The target is TcmP, the three-Cys-motif partner protein from Prevotella, or possibly one domain of it.

Target sequence: MFYIMAKKDINKHEFSEGTKLKLDIFRQCFREWYPVFVHNPYISHIYVYDMFAGSGKDSVMNPGSPIILFQEARGNNKQYCKALLKENAVGVTFGFNEIVDQKRKVLESNLSDELISCKKQCKEGICPFDKSFYFKSEDFSSLINNRLLNNILANKKMLNLYYLINMVLNKSMTKFF

Starting minibinder sequence: MFFIIEFDNNDEELRKFAKNFARILEELFDDDDDDDDEDTLEEAREMAEEFIKDIREYRRSHPWFYRR

Modelled complex:
Amino acid sequence: MFYIMAKKDINKHEFSEGTKLKLDIFRQCFREWYPVFVHNPYISHIYVYDMFAGSGKDSVMNPGSPIILFQEARGNNKQYCKALLKENAVGVTFGFNEIVDQKRKVLESNLSDELISCKKQCKEGICPFDKSFYFKSEDFSSLINNRLLNNILANKKMLNLYYLINMVLNKSMTKFF
Amino acid sequence: MFFIIEFDNNDEELRKFAKNFARILEELFDDDDDDDDEDTLEEAREMAEEFIKDIREYRRSHPWFYRR
């Protein structure tokens, strides 16, 4: 199971092998994709937005997509943290949207716990993720419309938008150019 | 699950990787979130393996960016 759908999905029966495979494939693809951009000297910033973030963990504490993204953005032995602290390094921003305030607060707590635990063992002195997490509890349609408008206004010439993947709630939003 | 990925580069090969990643996520998490059969999951796994192979080949052909 991808980490768990927000509403009744937390209370689903035993998670299937198929669901665990989906989450593992997601993790593996991001793990390979991410360094292509982090180490590229011609990229200044990466934005990754999870629009239906949930609480970050399922009812049995398996990591959902927000925690997976953070774990992989650090890398094994925090190798990407070092890369992100170099001069002229790529900036990375993670945006997490969860319309249910209580779930968003749990998500913030889960990510904060991961960050605090990580810092206790960190030798770098500065954490590149201190200003990388962005949390919202807004209606998805409003968030996406404001995001697209701001991108158009900020990037008059080049707009790098990719397909939005809606797993549950909004099929029409998957057809951006 | 619903993701937006943005970056400030017009490199066609990097844009292709982001597009292919989005296609894999669409295949994994499309409207069949409660309809998993082994053939569908195997197809998604094959897409992911080819995607990873292409990315690794790209990194091998650009070693000065990714040697660390």
């Amino acid at each position: 199971m991808f980490y768990i759908m927000a509403k009744k999905d937390i209370n689903k029966h035993e998670f299937s092998e198929g669901t665990k495979l989906k989450l593992d494939i997601f993790r593996q693809c991001f793990r390979e994709w991410y360094p292509v951009f982090v180490h590229n000297p011609y990229i200044s910033h990466i934005y990754v937005y999870d629009m239906f973030a949930g609480s970050g963990k399922d009812s049995v504490m398996n990591p959902g997509s927000p925690i997976i993204l953070f774990q992989e953005a650090r890398g094994n032995n925090k190798q990407y943290c070092k890369a992100l602290l170099k001069e002229n390094a790529v900036g990375v921003t993670f945006g997490f949207n969860e319309i249910v305030d209580q779930k968003r607060k749990v998500l913030e707590s889960n990510l904060s716990d991961e960050l605090i635990s990580c810092k206790k063992q960190c030798k770098e002195g500065i954490c590149p993720f201190d200003k990388s997490f962005y949390f919202k509890s807004e209606d998805f349609s409003s968030l996406i419309n404001n995001r697209l408008l701001n991108n158009i206004l900020a990037n008059k010439k080049m707009l790098n938008l990719y397909y939005l993947i809606n797993m549950v709630l909004n099929k029409s939003m998957t057809k951006f150019f | 699950m619903f993701f937006i990925i943005e970056f400030d580069n017009n490199d066609e090969e990097l844009r292709k990787f982001a597009k292919n990643f989005a296609r894999i996520l669409e295949e994994l998490f499309d409207d069949d979130d409660d309809d998993d059969d082994e053939d569908t999951l195997e197809e998604a796994r094959e897409m992911a393996e080819e995607f990873i192979k292409d990315i690794r080949e790209y990194r091998r052909s650009h070693p000065w960016f990714y040697r660390r």

All structures and binding effects described here are computed predictions, and none is an experimental result.

The first variant carries L25D and R56S. Binder Leu25 rests against target Phe26, and binder Arg56 forms a salt bridge with target Glu32. The variant underperforms the starting sequence in silico by a wide margin. Asp25 finds no stable partner, and Ser56 only grazes the glutamate. Placing a charge beside an aromatic ring and removing an ion pair could both be costly, so the starting sequence remains the parent sequence.

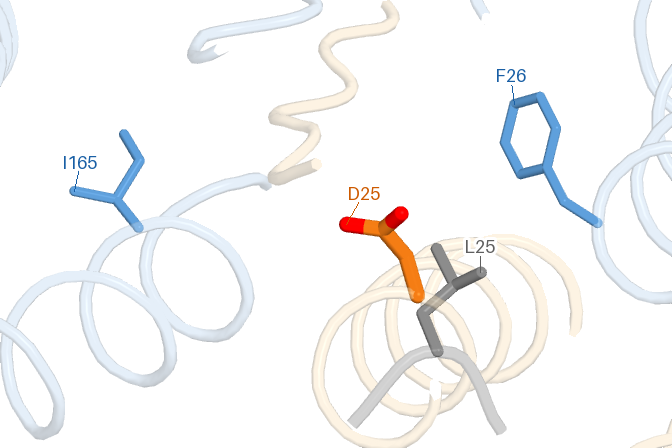
L25D near target Phe26 and Ile165, with the old side chain in gray, the new one in orange and target residues in blue. Here and below, any dashes link polar atoms that lie close in one sampled model; the discussion ignores those that don't recur across predictions.

Next come E6L and R15I. Glu6, on the binder's strand, skims target His45 and Tyr47, while binder Arg15 has no lasting contact. This pair outperforms the parent sequence in silico and is carried forward. The pose shifts: Leu6 makes a backbone hydrogen bond with target Tyr47 and nestles against it, Ile152, Leu161 and Ile165, while Ile15 meets target Tyr163. Nonpolar side chains probably suit these surfaces better than charges do, though neither edit is tested alone.

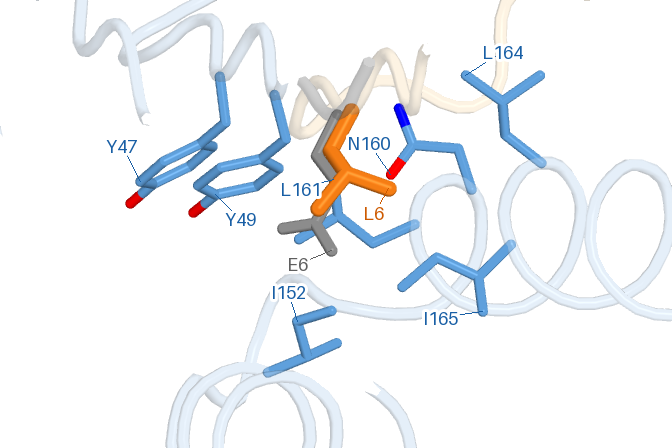
E6L among target Tyr47, Ile152, Leu161 and Ile165.

F2Y, N9Q and L41E are tried together. Binder Phe2 bonds to the backbone of target Met51 and touches it, Phe52, Phe140, Val168 and Ser172. Binder Asn9 hydrogen-bonds to the backbone of target Tyr42, and binder Leu41 leans on target Lys22. In silico, the variant underperforms. Both hydrogen bonds survive, but Tyr2 loses target Phe140 and Ser172, and Glu41 hardly reaches the target. The lost nonpolar contact at binder position 41 is one plausible cause.

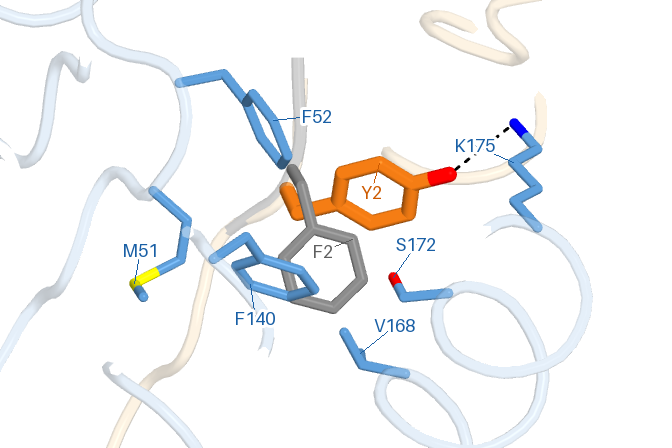
F2Y with target Met51, Phe52, Phe140 and Val168.

F2G and F21L remove the ring of binder Phe2 from the Met51 region of the target, and that of binder Phe21 from target Phe26, Cys29, Phe30 and Trp33. The variant performs on par with the parent sequence in silico and is not kept. Gly2 retains only the backbone bond, and Leu21 still reaches target Cys29 and Trp33. Despite their broad contacts, neither ring appears essential.

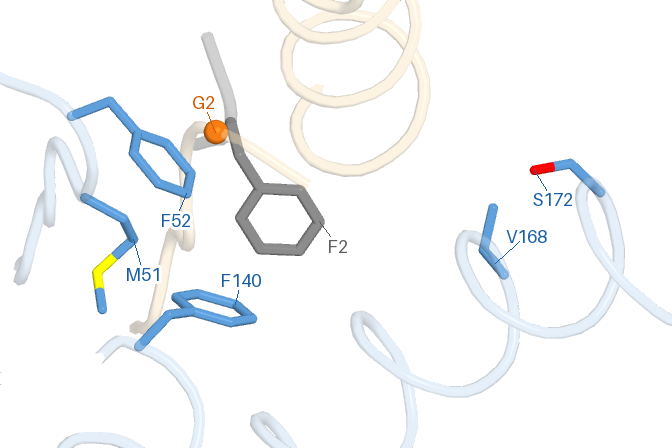
F2G beside target Met51, Phe52 and Phe140.

Another variant combines F21Y, in the same aromatic patch, with Y58S, where binder Tyr58 covers target Val36. It underperforms heavily in silico. Tyr21 keeps the old contacts and adds hydrogen bonds to the backbone of target Phe26 and Phe30, whereas Ser58 loses touch with the target. The new bonds may not repay the cost of burying a hydroxyl, or uncovering the valine may be responsible.

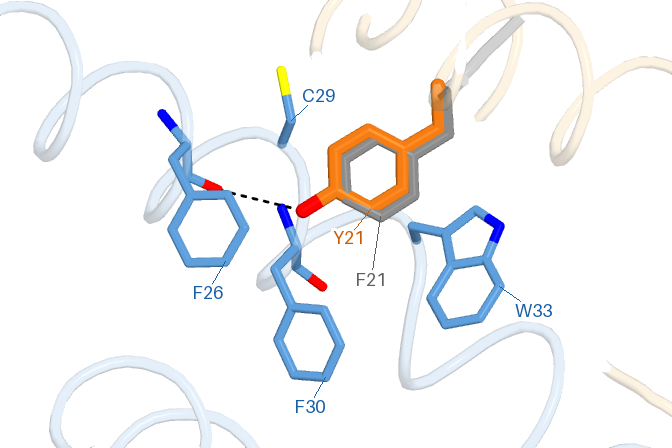
F21Y against target Phe26, Cys29, Phe30 and Trp33.

F21L returns at that patch with W64E and F65I. Binder Trp64 lies along target His39, Asn40 and Pro41, and binder Phe65 meets target Val36 and His39. In silico performance is essentially unchanged, and the parent sequence stays. Leu21 again holds target Cys29 and Trp33, Glu64 disengages, and Ile65 moves to target Pro41. Binder Tyr66 picks up target Val36 and His39, which may compensate.

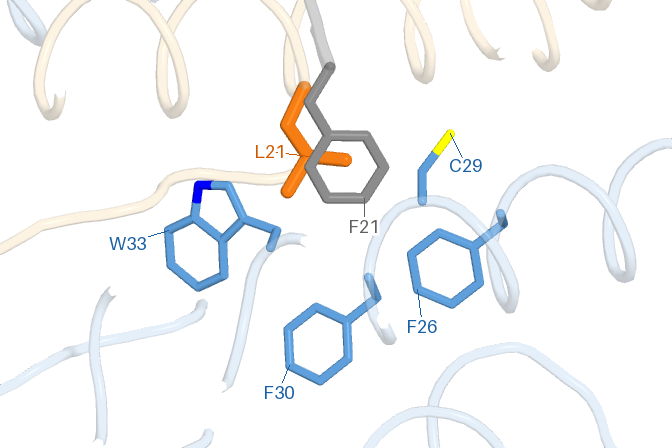
F21L next to target Phe26, Cys29, Phe30 and Trp33.

F2I, at the target's Met51 region, is paired with L28Y. Binder Leu28 touches target Lys22 and Ile25 and has a backbone hydrogen bond to the lysine. The pair underperforms in silico. Ile2 preserves most of the old contacts, but Tyr28 merely brushes the lysine, and binder Ile24 parts from target Cys29. Since even glycine is tolerated at binder position 2, a poor fit of the tyrosine is the likelier explanation.

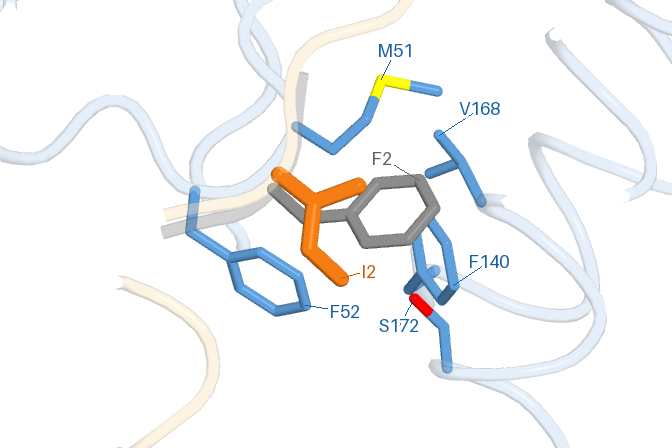
F2I near target Met51, Phe52, Phe140 and Val168.

The following edits are F7V, F17L and D30G. Binder Phe7 contacts target Phe37, binder Phe17 grazes target Trp33, and binder Asp30 has no stable partner. The variant outperforms in silico and becomes the parent sequence. Val7 reaches target Ile43 and Leu161 as well as Phe37, Leu17 and binder Ala18 settle against target Trp33, and Gly30 stays out of contact. Smaller nonpolar side chains may let the binder sit closer, although the credit cannot be divided.

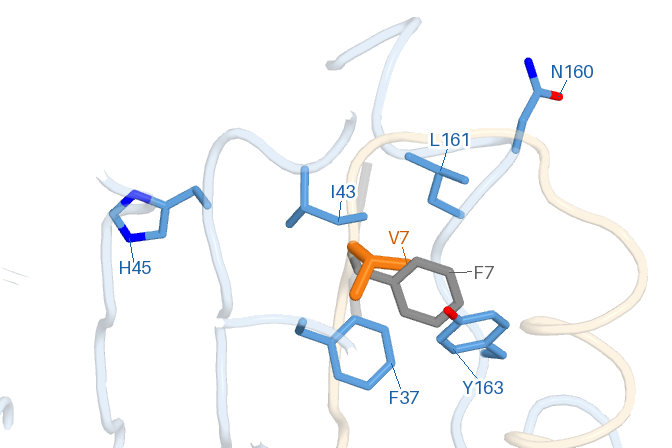
F7V among target Phe37, Ile43 and Leu161.

N10M and A18L change binder Asn10, which skims target Asn160, and binder Ala18, which touches target Trp33 and Tyr163. The result underperforms the parent sequence in silico. Met10 makes only glancing contact, and Leu18 trades target Tyr163 for Leu164. Binder Leu17 loses target Trp33 and binder Phe21 loses target Phe26, which could indicate crowding. However, a later variant sheds the same contacts without a penalty, so they do not settle the cause.

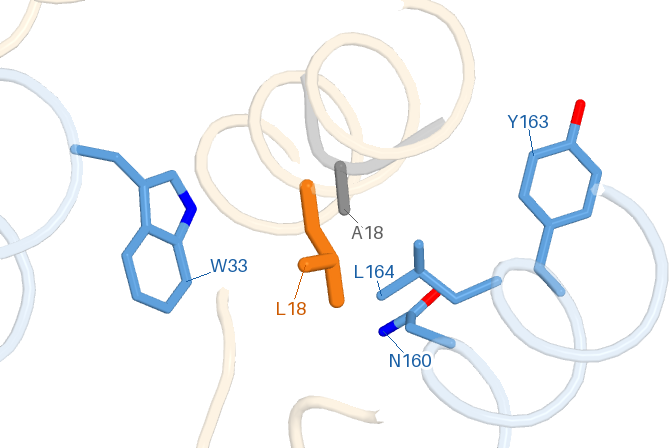
A18L with target Trp33, Tyr163 and Leu164.

N10Y, L17Y and L41F introduce aromatic rings. Binder Asn10 sits at the edge of target Asn160, Leu17 on target Trp33, and Leu41 on target Leu21 and Lys22. In silico, this variant underperforms sharply. Tyr10 engages the asparagine and Phe41 adds target Ile25, but Tyr17 scarcely meets the tryptophan, and binder Ala18 loses it. The added bulk may prevent the helices from seating properly.

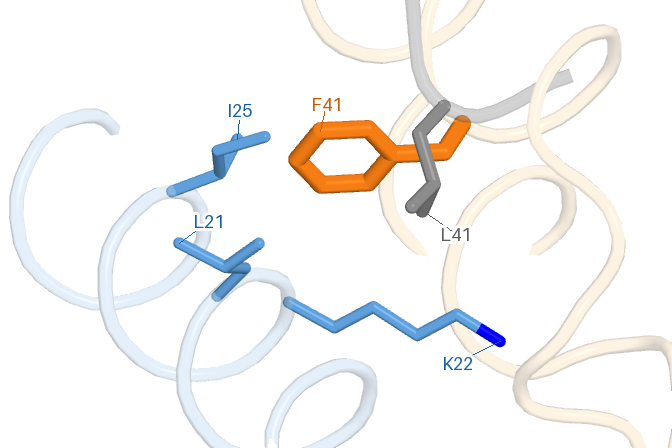
L41F beside target Leu21, Lys22 and Ile25.

L14D and I52S replace binder Leu14, which rests on target Phe37, and binder Ile52, which lies across target Gln28 and Glu32. They underperform by a large margin in silico. Asp14 stays by the phenylalanine and hydrogen-bonds to target Asn40, and Ser52 bonds to target Glu32, while binder Leu17 and Ala18 leave target Trp33. Exposed hydrogen bonds, which compete with water, are probably poor substitutes for nonpolar burial.

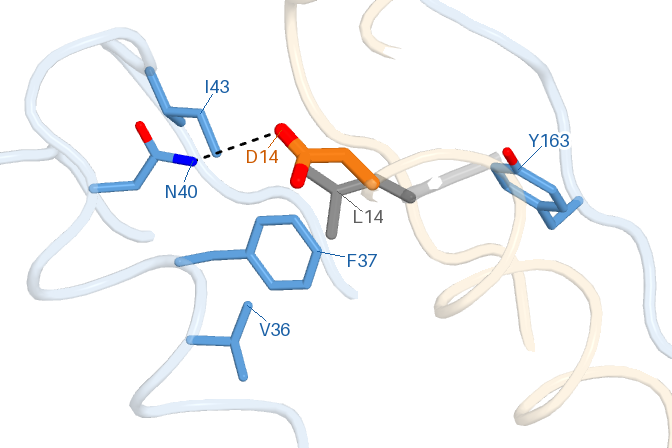
L14D near target Phe37 and Asn40.

L17M, F21I and L41V alter binder residues that touch, respectively, target Trp33, the patch from Phe26 to Trp33, and Leu21 with Lys22. The combination strongly underperforms in silico. Met17 has no lasting contact, Ile21 gives up target Phe26 and Phe30 while adding Tyr163, and Val41 loses target Lys22. Leucine is tolerated at binder position 21, so shape may matter: isoleucine and valine branch near the backbone and are less favorable in helices.

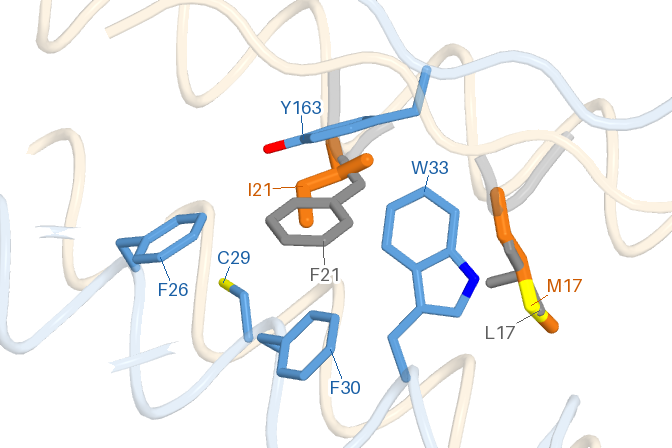
F21I and L17M around target Phe26, Cys29, Phe30, Trp33 and Tyr163.

The next variant has I5F, L6F and W64N. Binder Ile5 touches target Trp33. Binder Leu6 pairs with the backbone of target Tyr47 and contacts it, Tyr49, Ile152 and Tyr162, while binder Trp64 spans target Asn40 to Tyr42. The variant matches the parent sequence in silico and is set aside. Phe5 adds target Phe30 and Val48, Phe6 touches target Tyr47 and Met158 without the backbone bond, and Asn64 disengages. Gains and losses may cancel.

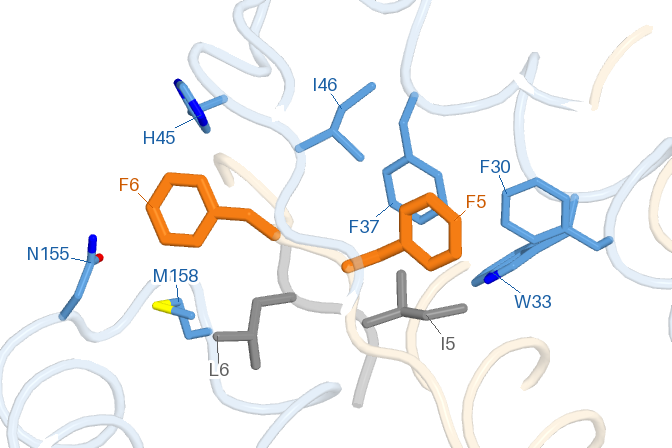
L6F and I5F near target Phe30, Trp33, Ile46 and Met158.

A18N, I55L and F65I come next. Binder Ala18 meets target Trp33 and Tyr163, Ile55 meets target Glu32 and Trp33, and Phe65 meets target Pro35, Val36 and His39. Together the edits outperform in silico, giving a new parent sequence. Asn18 hydrogen-bonds to target Trp33 and touches Phe37, Leu55 keeps the same partners, and Ile65 retains only target Val36. Binder Leu17 leaves target Trp33, and binder Phe21 leaves target Phe26. The new hydrogen bond and leucine's preference for helices may outweigh these losses, but no edit is isolated.

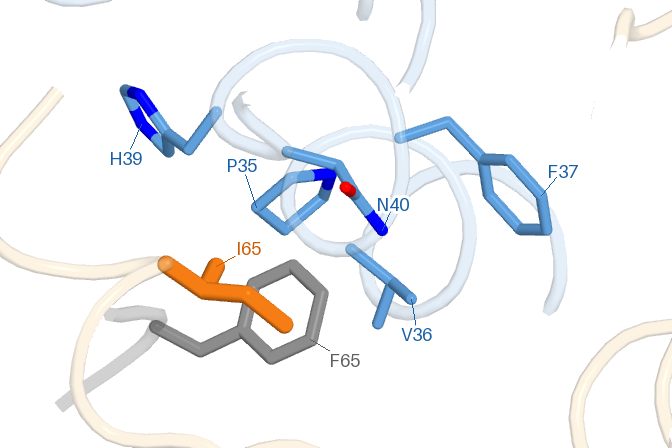
F65I alongside target Pro35, Val36 and His39.

D36G and R68L affect binder loop residues: Asp36 grazes target Ser16 and Gly18, and Arg68 touches target Pro41. In silico the variant neither outperforms nor underperforms, and it is not adopted. Gly36 brushes target Lys22, and Leu68 has no stable contact. Both positions seem peripheral.

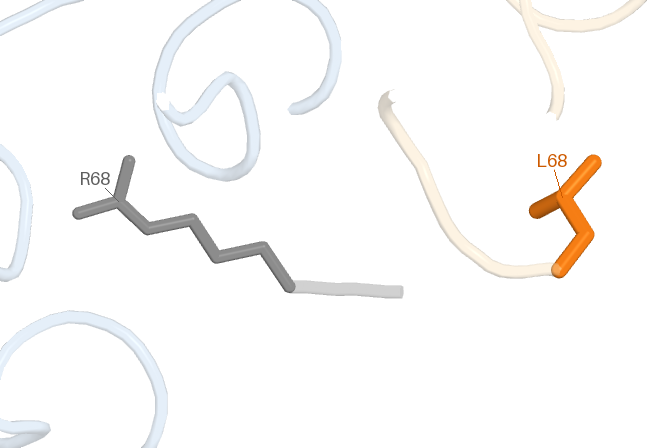
R68L, with the old binder laid onto the new pose and no target residue close enough to draw.

L6Y, R59Y and R68S are combined. Binder Leu6 now contacts target Tyr47, Ile152, Met158 and Leu161. Binder Arg59 forms a salt bridge with target Glu32 and touches Val36, and binder Arg68 meets target Pro41. Performance is level in silico, so the parent sequence stands. Tyr6 keeps the backbone bond and all but Ile152, Tyr59 lies on target Pro35 and Val36, and Ser68 detaches. The new ring contact at binder position 59 may offset the lost ion pair.

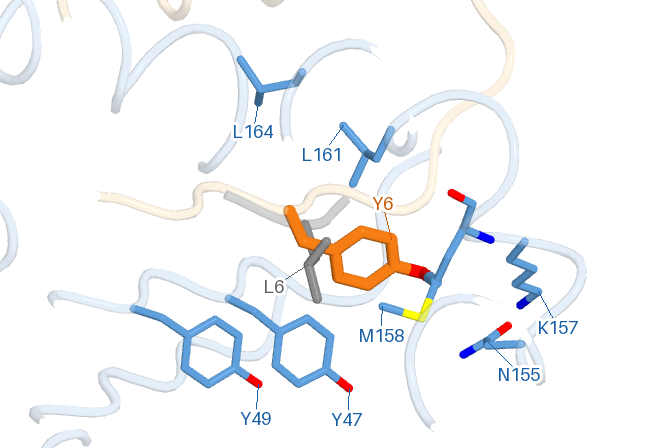
L6Y among target Tyr47, Met158 and Leu161.

L6P changes the same strand residue, bonded to the backbone of target Tyr47, while R45Y replaces a binder arginine that skims target Ile25. This variant also ties with the parent sequence in silico and is not retained. Proline has no amide hydrogen, and the backbone bond disappears, but Pro6 touches target Ile46 and Tyr47, and Tyr45 engages target Ile25. That bond is apparently dispensable here.

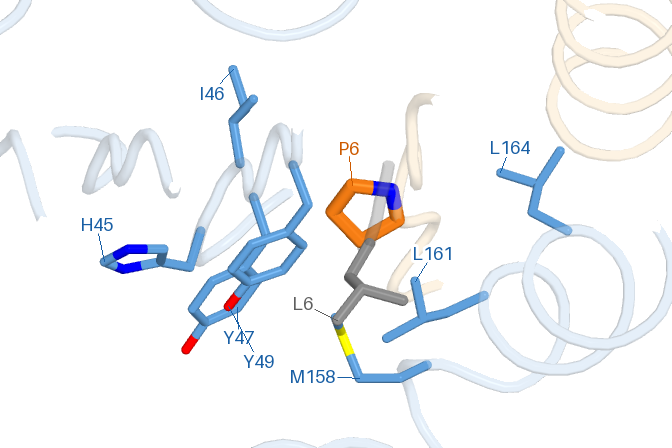
L6P beside target Ile46 and Tyr47.

N10H and R68F replace binder Asn10, which grazes target Leu159, and binder Arg68, next to target Pro41. They make no appreciable difference in silico and are left out. Neither new side chain holds a contact, consistent with both positions lying outside the core of the interface.

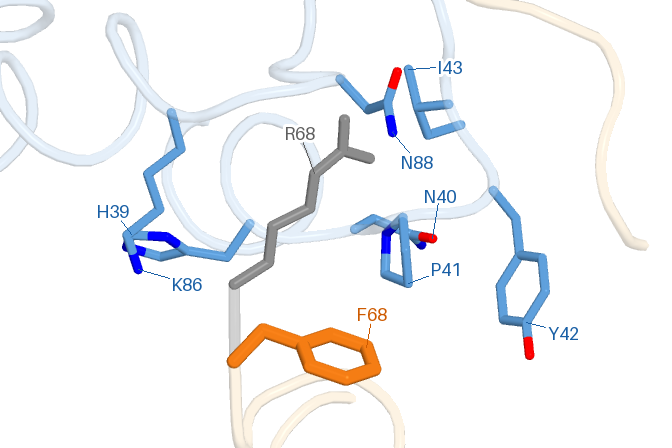
R68F near target His39, Pro41 and Tyr42.

The best design carries E6L, F7V, R15I, F17L, A18N, D30G, I55L and F65I. It far outperforms the starting sequence in silico, and its interface is predicted with confidence.

Final sequence: MFFIILVDNNDEELIKLNKNFARILEELFGDDDDDDDEDTLEEAREMAEEFIKDLREYRRSHPWIYRR

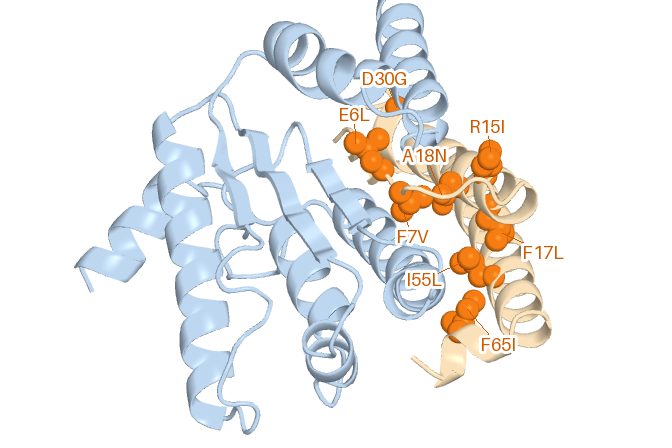
The final complex, with the target in pale blue, the binder in pale orange and side chains that differ from the start as orange spheres.

The predictions favor a binder that lays a strand along target Tyr47 to Met51 and covers the nonpolar helical face running from target Lys22 to Phe37. Because the edits always come in groups, preferences at single positions are inferences. On and beside the strand, the models favor an uncharged, largely nonpolar residue at binder position 6 and a compact valine at 7. On the binder's helices, they favor leucine at 14 for target Phe37, at 25 for Phe26, and at 28 and 41 for Lys22 and its neighbors. Around target Trp33, the preferred binder residues are leucine at 17 and 55, phenylalanine or leucine at 21, and a hydrogen-bonding asparagine at 18. Binder Ile52 and Arg56 beside target Glu32, and binder Tyr58 over target Val36, also appear worth keeping.

Binder positions 2, 36, 59, 64 and 68 look more forgiving. The predictions disfavor charged or small polar replacements at binder positions 14, 25, 41, 52 and 58, added bulk at 17, 21, 28 and 41, and side chains that branch near the backbone at 21 and 41, even when the replacement brings a new contact.